# Reading a minibinder's interface with a Sphingobacterium lipocalin-like protein

An arginine sits among the largely hydrophobic strand residues of this site, hydrogen bonding to the binder's backbone. It belongs to the target, a lipocalin-like protein from Sphingobacterium, here paired with a helical minibinder of 67 residues. Nothing has been measured: all structures and effects on binding are computed.

Target sequence: MNLYRLIILVFSVLLLSSHAQQNPIHKKWKLVAEEITYFNFDNTRYEESRDRLDSIKNETVLFLPNGSFKSSDGDGSYKIIKDSVHLFLNGSTVSLKYELKNSKLVMERHIKESRFIIRSKLYLE

Starting binder: SKGAFARFMEGDPANKVSVAIQNVQYIRRVVENSGALSEEDKEEIFETLRTIKKTLEEVLEMLKAEQ

The binder's first helix lays Phe5, Phe8 and Met9 against the target's strands, near that arginine, Arg109. Its second helix meets target Arg50, Arg52 and the stretch from Glu113 to Phe116. Each design is made from and compared with the incumbent, the best design so far.

## Design 1: p.Val19Met

Is there any binding benefit from p.Val19Met?

Prediction: None. It's a liability.

Binder Val19, in helix 2, rests against target Glu113 and Phe116. The methionine version cannot be placed reliably, so its contacts are unknown, but the longer side chain may not fit. Valine stays.

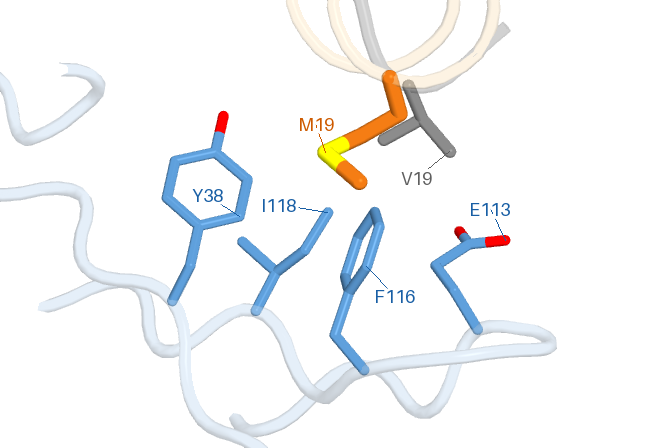
The p.Val19Met variant laid onto the incumbent's pose, with the old side chain gray, the new one orange, and target Tyr38, Glu113, Phe116 and Ile118 blue. Only one of the repeated predictions is pictured each time, with dashes for its possible hydrogen bonds; the text counts only contacts that most of the models share.

## Design 2: p.Asp12Pro/p.Asn23Ser

How does p.Asp12Pro/p.Asn23Ser compare with the incumbent?

Prediction: It probably underperforms.

The binder's loop residue Asp12 grazes target Arg52, while Asn23 in helix 2 hydrogen bonds to target Arg115. No dependable pose emerges after the edits. Proline restricts the backbone and serine shortens a polar side chain, so either could be responsible. Neither is kept.

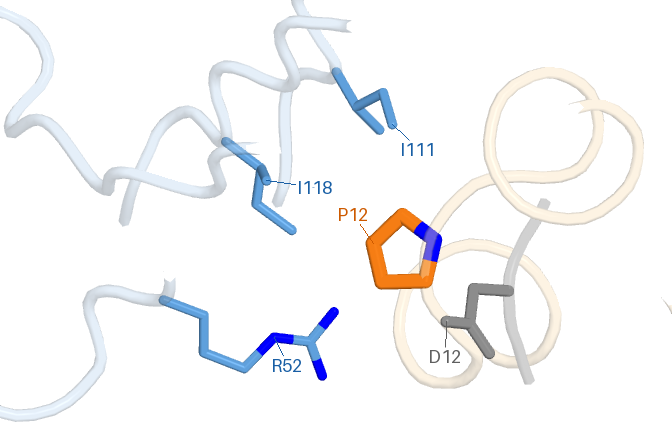
The p.Asp12Pro edit with target Arg52, Ile111 and Ile118.

## Design 3: p.Asn23Ser

Were the binder to carry p.Asn23Ser alone, how would it fare?

Prediction: Likely worse than the incumbent.

Serine is therefore harmful even without the proline. Its placement is uncertain, but a side chain that is both short and uncharged plausibly offers target Arg115 less than asparagine's hydrogen bond does. The edit is dropped.

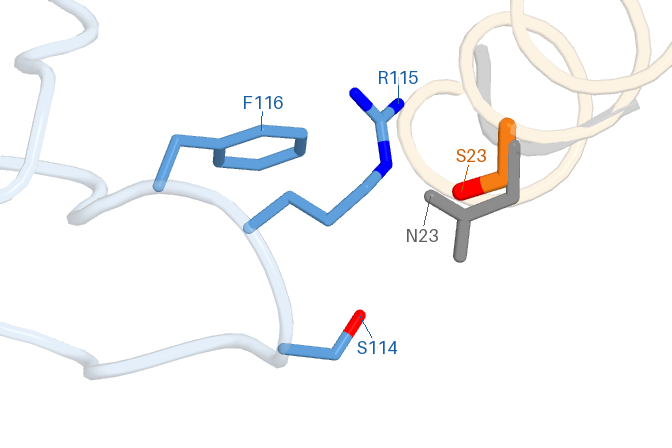
The p.Asn23Ser variant laid onto the incumbent's pose, beside target Ser114, Arg115 and Phe116.

## Design 4: p.Phe8Trp/p.Asn23Lys

Would p.Phe8Trp/p.Asn23Lys be a step backward?

Prediction: Yes, modelled binding worsens sharply.

Binder Phe8 nestles among target Leu96, Met107, Arg109, Ser120 and Leu122. Tryptophan may overfill that space, and lysine would bring a positive charge toward target Arg115. Without a trustworthy pose, both explanations are guesses. The pair is discarded.

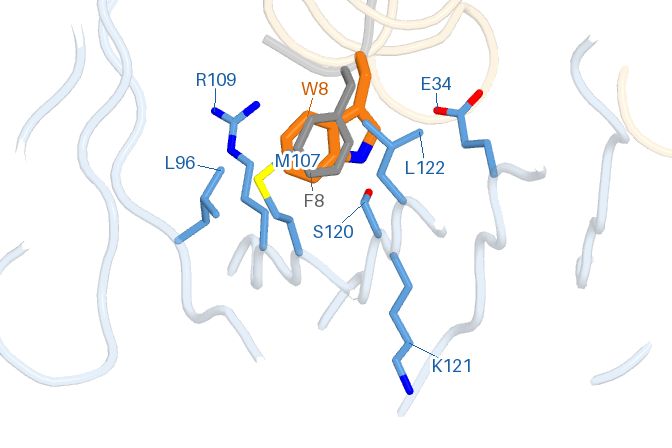
The p.Phe8Trp edit among target Leu96, Met107, Arg109 and Leu122.

## Design 5: p.Ala4Ser/p.Phe46Lys

What does p.Ala4Ser/p.Phe46Lys do to recognition of the target?

Prediction: Recognition suffers.

Binder Ala4, in helix 1, touches target Ile56 and bonds through its backbone to target Glu59. Binder Phe46, in helix 3, has no lasting target contact, though lysine there might unsettle the binder's own fold. The variant's binding position is unresolved, and the starting design remains the incumbent.

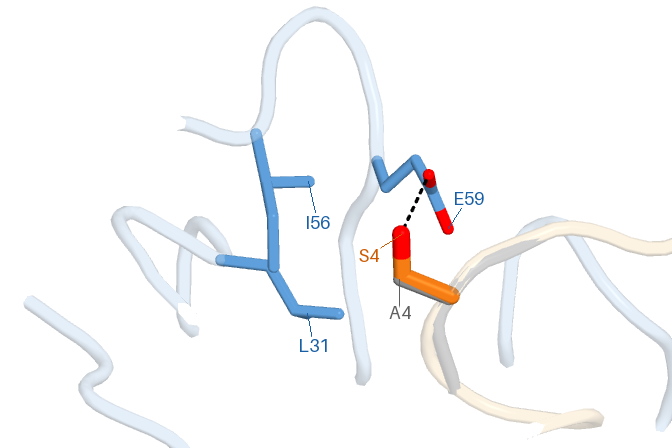
The p.Ala4Ser edit with target Leu31, Ile56 and Glu59.

## Design 6: p.Met9Ile/p.Asn23Glu

Does binding gain anything from p.Met9Ile/p.Asn23Glu?

Prediction: Yes, a benefit is expected.

Binder Ile9 retains methionine's contacts with target Leu87, Leu89 and Val94, exchanging Phe88 for Ser92. Binder Glu23 replaces the hydrogen bond to target Arg115 with a salt bridge and also hydrogen bonds to target Ser114. Elsewhere, binder Arg7 pairs with target Glu34, although backbone bonds to target Asp73 are lost. Charge complementarity is an appealing explanation, but the edits come together and neither can claim the credit. Both are carried forward.

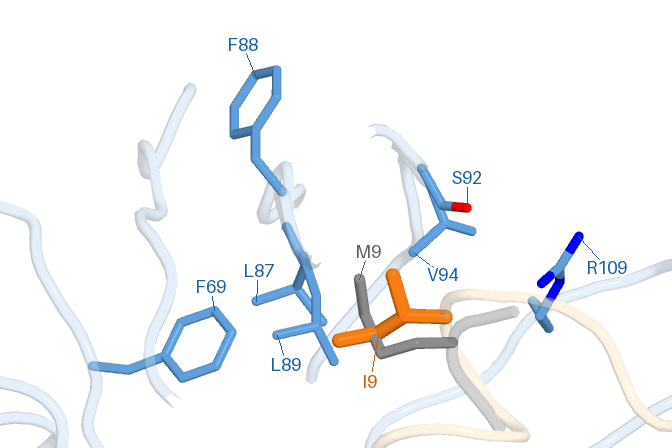
The p.Met9Ile edit among target Leu87, Leu89, Ser92 and Val94.

## Design 7: p.Gln22Met

How does p.Gln22Met measure up to the incumbent?

Prediction: It probably outperforms it.

Binder Gln22, in helix 2, lies against target Tyr46, Arg50 and Phe116, hydrogen bonding to the tyrosine. Methionine gives up that bond, keeps the packing and reaches target Tyr38 too. A flexible, nonpolar side chain seems to suit these aromatic surroundings better than an amide. Met22 joins the incumbent.

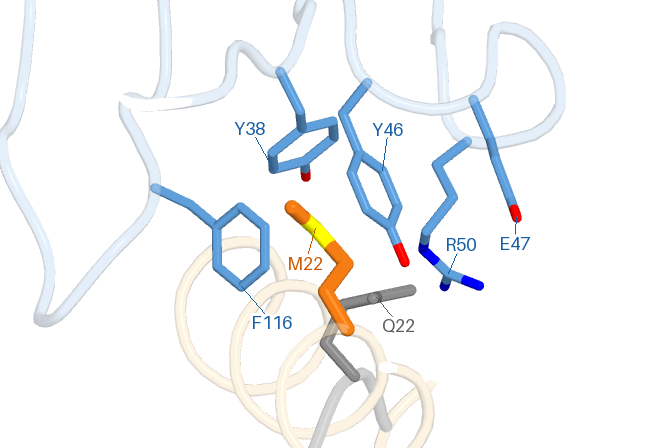
The p.Gln22Met edit with target Tyr38, Tyr46, Arg50 and Phe116.

## Design 8: p.Ser18Asn/p.Leu60Val

Were the binder to carry p.Ser18Asn/p.Leu60Val, how would it fare?

Prediction: Likely better than the incumbent.

Binder Ser18, in helix 2, simply touches target Tyr38. Asparagine's longer amide adds hydrogen bonds to target Tyr38 and Arg50. In binder helix 3, valine loses the faint contact Leu60 has with that arginine. The new bonds are the likelier cause, though neither edit is tested alone. Both are retained.

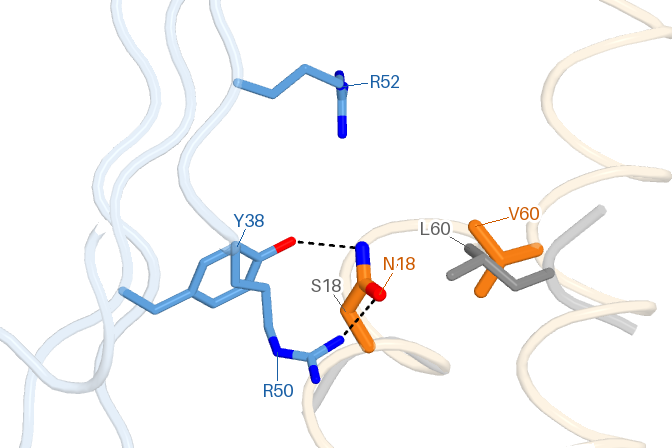
The p.Ser18Asn/p.Leu60Val edits with target Tyr38, Arg50 and Arg52.

## Design 9: p.Phe5Leu/p.Phe8Met

Would p.Phe5Leu/p.Phe8Met set the binder back?

Prediction: Yes, binding is expected to weaken.

At binder position 5, leucine still meets target Val61 and Phe69 and bonds through its backbone to Asp73, but loses the ring's contacts with target Ser71, Leu87, Met107 and Leu122. Binder Met8 keeps most of the old neighbours, trading target Met107 for Lys121. Removing both rings may leave this hydrophobic region underfilled. The phenylalanines stay.

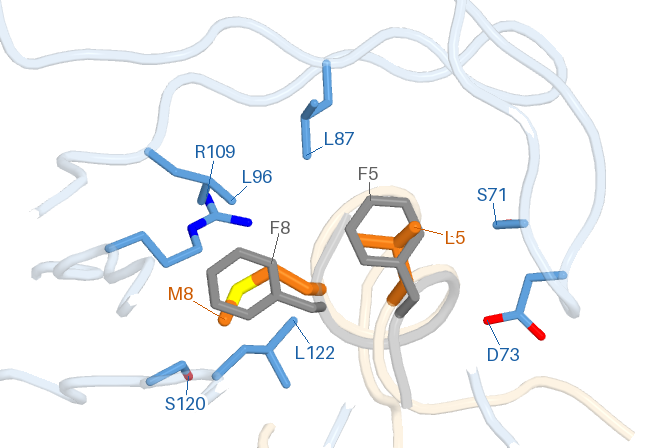
The p.Phe5Leu/p.Phe8Met edits among target Ser71, Leu87, Leu96, Arg109 and Leu122.

## Design 10: p.Phe5Leu/p.Gln25Asp

How does p.Phe5Leu/p.Gln25Asp affect recognition?

Prediction: It looks essentially the same.

Binder Leu5 again packs less widely than phenylalanine, while position 25, in helix 2, only brushes target Tyr46 before and after. Binder Glu57 gains a salt bridge to target Arg50, which might compensate. Since leucine is tolerated here, suspicion for the previous loss shifts toward p.Phe8Met or the combination. The incumbent stands.

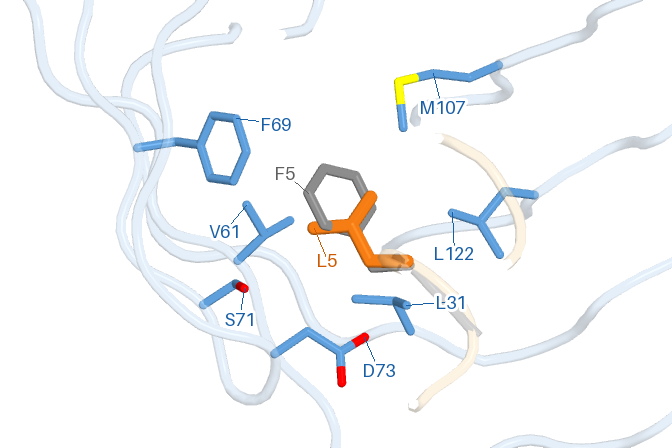
The p.Phe5Leu edit with target Val61, Phe69, Ser71 and Met107.

## Design 11: p.Gln25Asp/p.Thr51Glu

Is there any binding benefit from p.Gln25Asp/p.Thr51Glu?

Prediction: No benefit, no harm.

Binder Asp25 lands near the like charge of target Glu47, with no evident penalty. Binder position 51, in helix 3, makes no regular target contact as either residue. Both positions appear peripheral, and neither edit is adopted.

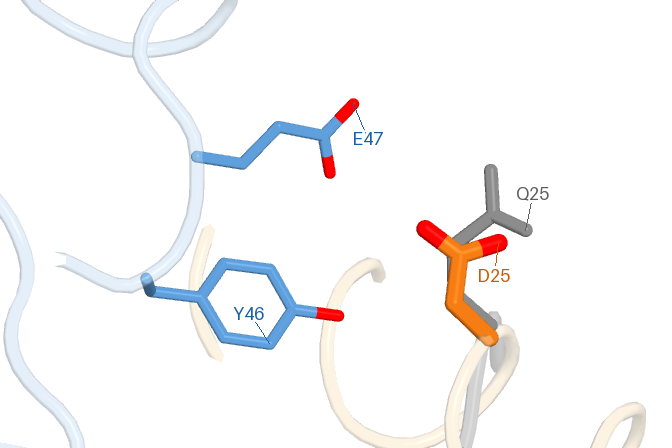
The p.Gln25Asp edit beside target Tyr46 and Glu47.

## Design 12: p.Lys2Arg/p.Val19Thr

How does p.Lys2Arg/p.Val19Thr compare with the incumbent?

Prediction: It probably underperforms by a wide margin.

The binder's loop position 2 skims target Asp73 either way. Binder Val19 by now contacts target Tyr38, Glu113, Phe116 and Ile118, and threonine loses Tyr38 and Ile118. Threonine resembles valine in shape but swaps a methyl for a hydroxyl, which is probably costly in a mostly nonpolar niche. That makes it the main suspect, though it is not isolated. Both edits are dropped.

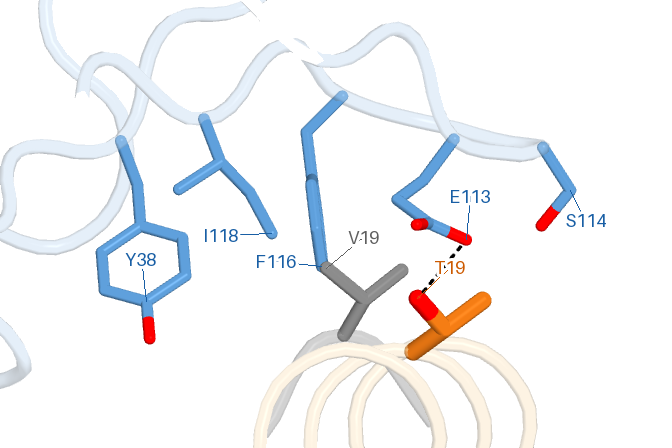
The p.Val19Thr edit among target Tyr38, Glu113, Phe116 and Ile118.

## Design 13: p.Gln25Asp

Were the binder to carry only p.Gln25Asp, how would it fare?

Prediction: Likely on par with the incumbent.

A glancing contact with target Tyr46 again gives way to a position near target Glu47. Water may screen the like charges at this edge of the interface. With nothing gained, binder Gln25 stays.

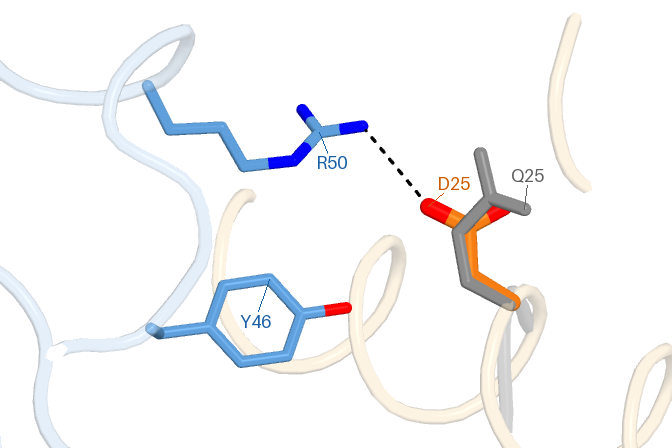
The p.Gln25Asp edit with target Tyr46 and Arg50.

## Design 14: p.Glu23Asp/p.Thr51Glu

Would p.Glu23Asp/p.Thr51Glu be a step backward?

Prediction: No, more like standing still.

The shorter binder Asp23 hardly reaches target Ser114, Arg115 and Phe116, losing glutamate's hydrogen bond and salt bridge. Binder Glu51 again finds no steady partner. The contacts do not explain the tie; perhaps negative charge near the arginine matters more than exact geometry. The incumbent is unchanged.

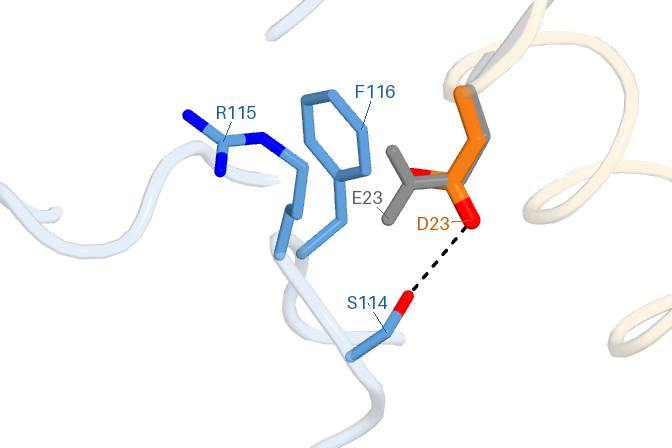
The p.Glu23Asp edit beside target Ser114, Arg115 and Phe116.

## Design 15: p.Ala4Ser/p.Ile9Met

What happens to recognition with p.Ala4Ser/p.Ile9Met?

Prediction: It looks essentially unchanged.

Binder Ser4 keeps alanine's contacts and adds a hydrogen bond to target Glu59. Binder Met9 regains target Phe88 in place of Ser92. Unless the edits offset each other, the tie hints that p.Asn23Glu drives the gain in design 6 and p.Phe46Lys the loss in design 5. Binder Ala4 and Ile9 remain.

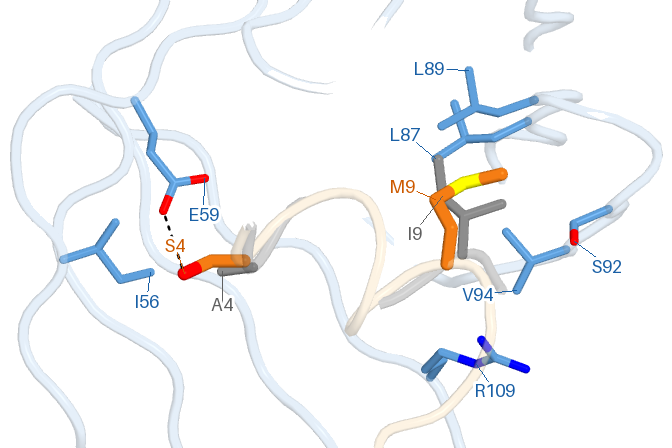
The p.Ala4Ser/p.Ile9Met edits with target Ile56, Glu59, Leu87, Leu89 and Val94.

## Design 16: p.Ile21Lys/p.Glu23Leu

Does binding gain anything from p.Ile21Lys/p.Glu23Leu?

Prediction: Nothing. The pair is a severe liability.

Binder Ile21, in helix 2, leans on target Arg50, whereas lysine puts a like charge beside it. Binder Leu23 touches target Ser114, Arg115 and Phe116 but cannot make glutamate's polar bonds. Both edits make the binder more positive opposite arginines, a plausible shared cause. Neither is kept.

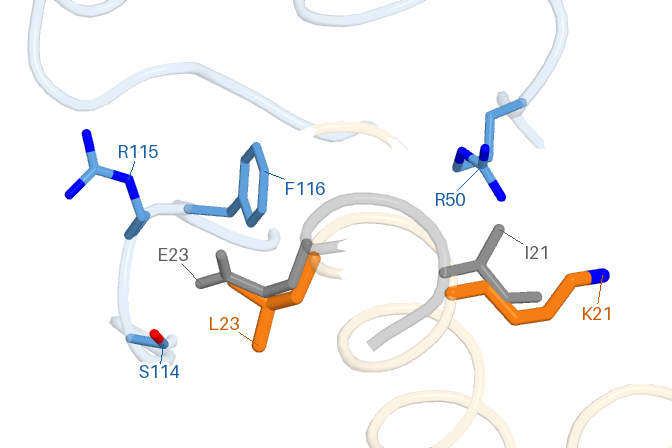
The p.Ile21Lys/p.Glu23Leu edits with target Arg50, Ser114, Arg115 and Phe116.

## Design 17: p.Ala4Ile/p.Met22Ile

How does p.Ala4Ile/p.Met22Ile measure up to the incumbent?

Prediction: It probably falls far short.

Binder Ile4 meets target Leu31 and Leu122 instead of Ile56, and neighbouring binder Phe5 loses target Phe69 and Ser71. The extra bulk may displace helix 1. Binder Ile22 has the same partners as methionine, though its branched shape could fit them less well. Both edits are discarded.

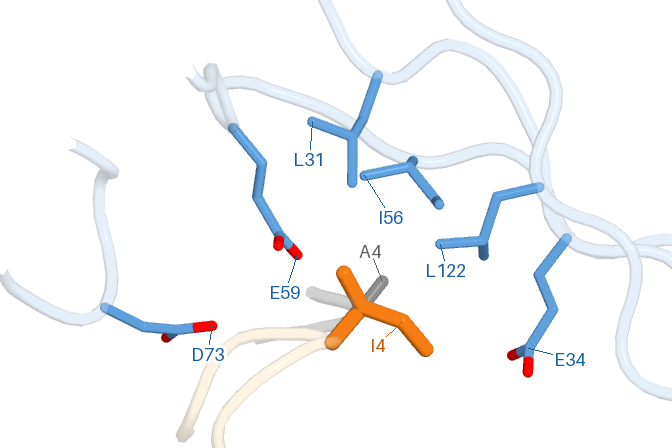
The p.Ala4Ile edit among target Leu31, Ile56, Glu59 and Leu122.

## What this target wants from a binder

The best overall is design 8, carrying p.Met9Ile/p.Ser18Asn/p.Gln22Met/p.Asn23Glu/p.Leu60Val. It is predicted to bind far better than the start, and its interface is modelled with confidence.

Final binder: SKGAFARFIEGDPANKVNVAIMEVQYIRRVVENSGALSEEDKEEIFETLRTIKKTLEEVVEMLKAEQ

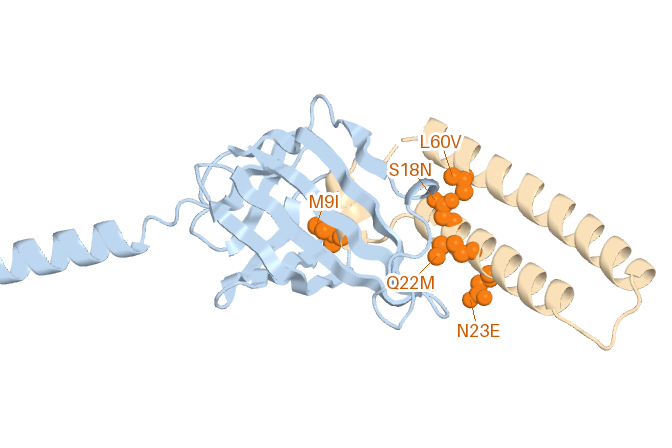
The whole final complex, with the target pale blue, the binder pale orange and side chains that differ from the start as orange spheres.

In binder helix 1, the predictions favor hydrophobic side chains against the target's strands: phenylalanine at 8, phenylalanine or possibly leucine at 5, and isoleucine or methionine at 9, with a small residue at 4. Backbone bonds to target Glu59, Asp73 and Arg109 accompany this packing.

In binder helix 2, they favor compact, nonpolar valine at 19 and flexible methionine at 22, both against target Tyr38 and Phe116. Asparagine at 18 and an acid at 23 appear to suit target Arg50 and Arg115 respectively. Binder positions 25 and 51 accept acids without gain.

The predictions disfavor methionine at binder position 19 and serine at 23. Paired edits, where blame is less certain, also argue against bulk at 4, replacing Phe8, polarity at 19, lysine at 21, 23 or 46, and exchanging the acid at 23 for a hydrophobic side chain.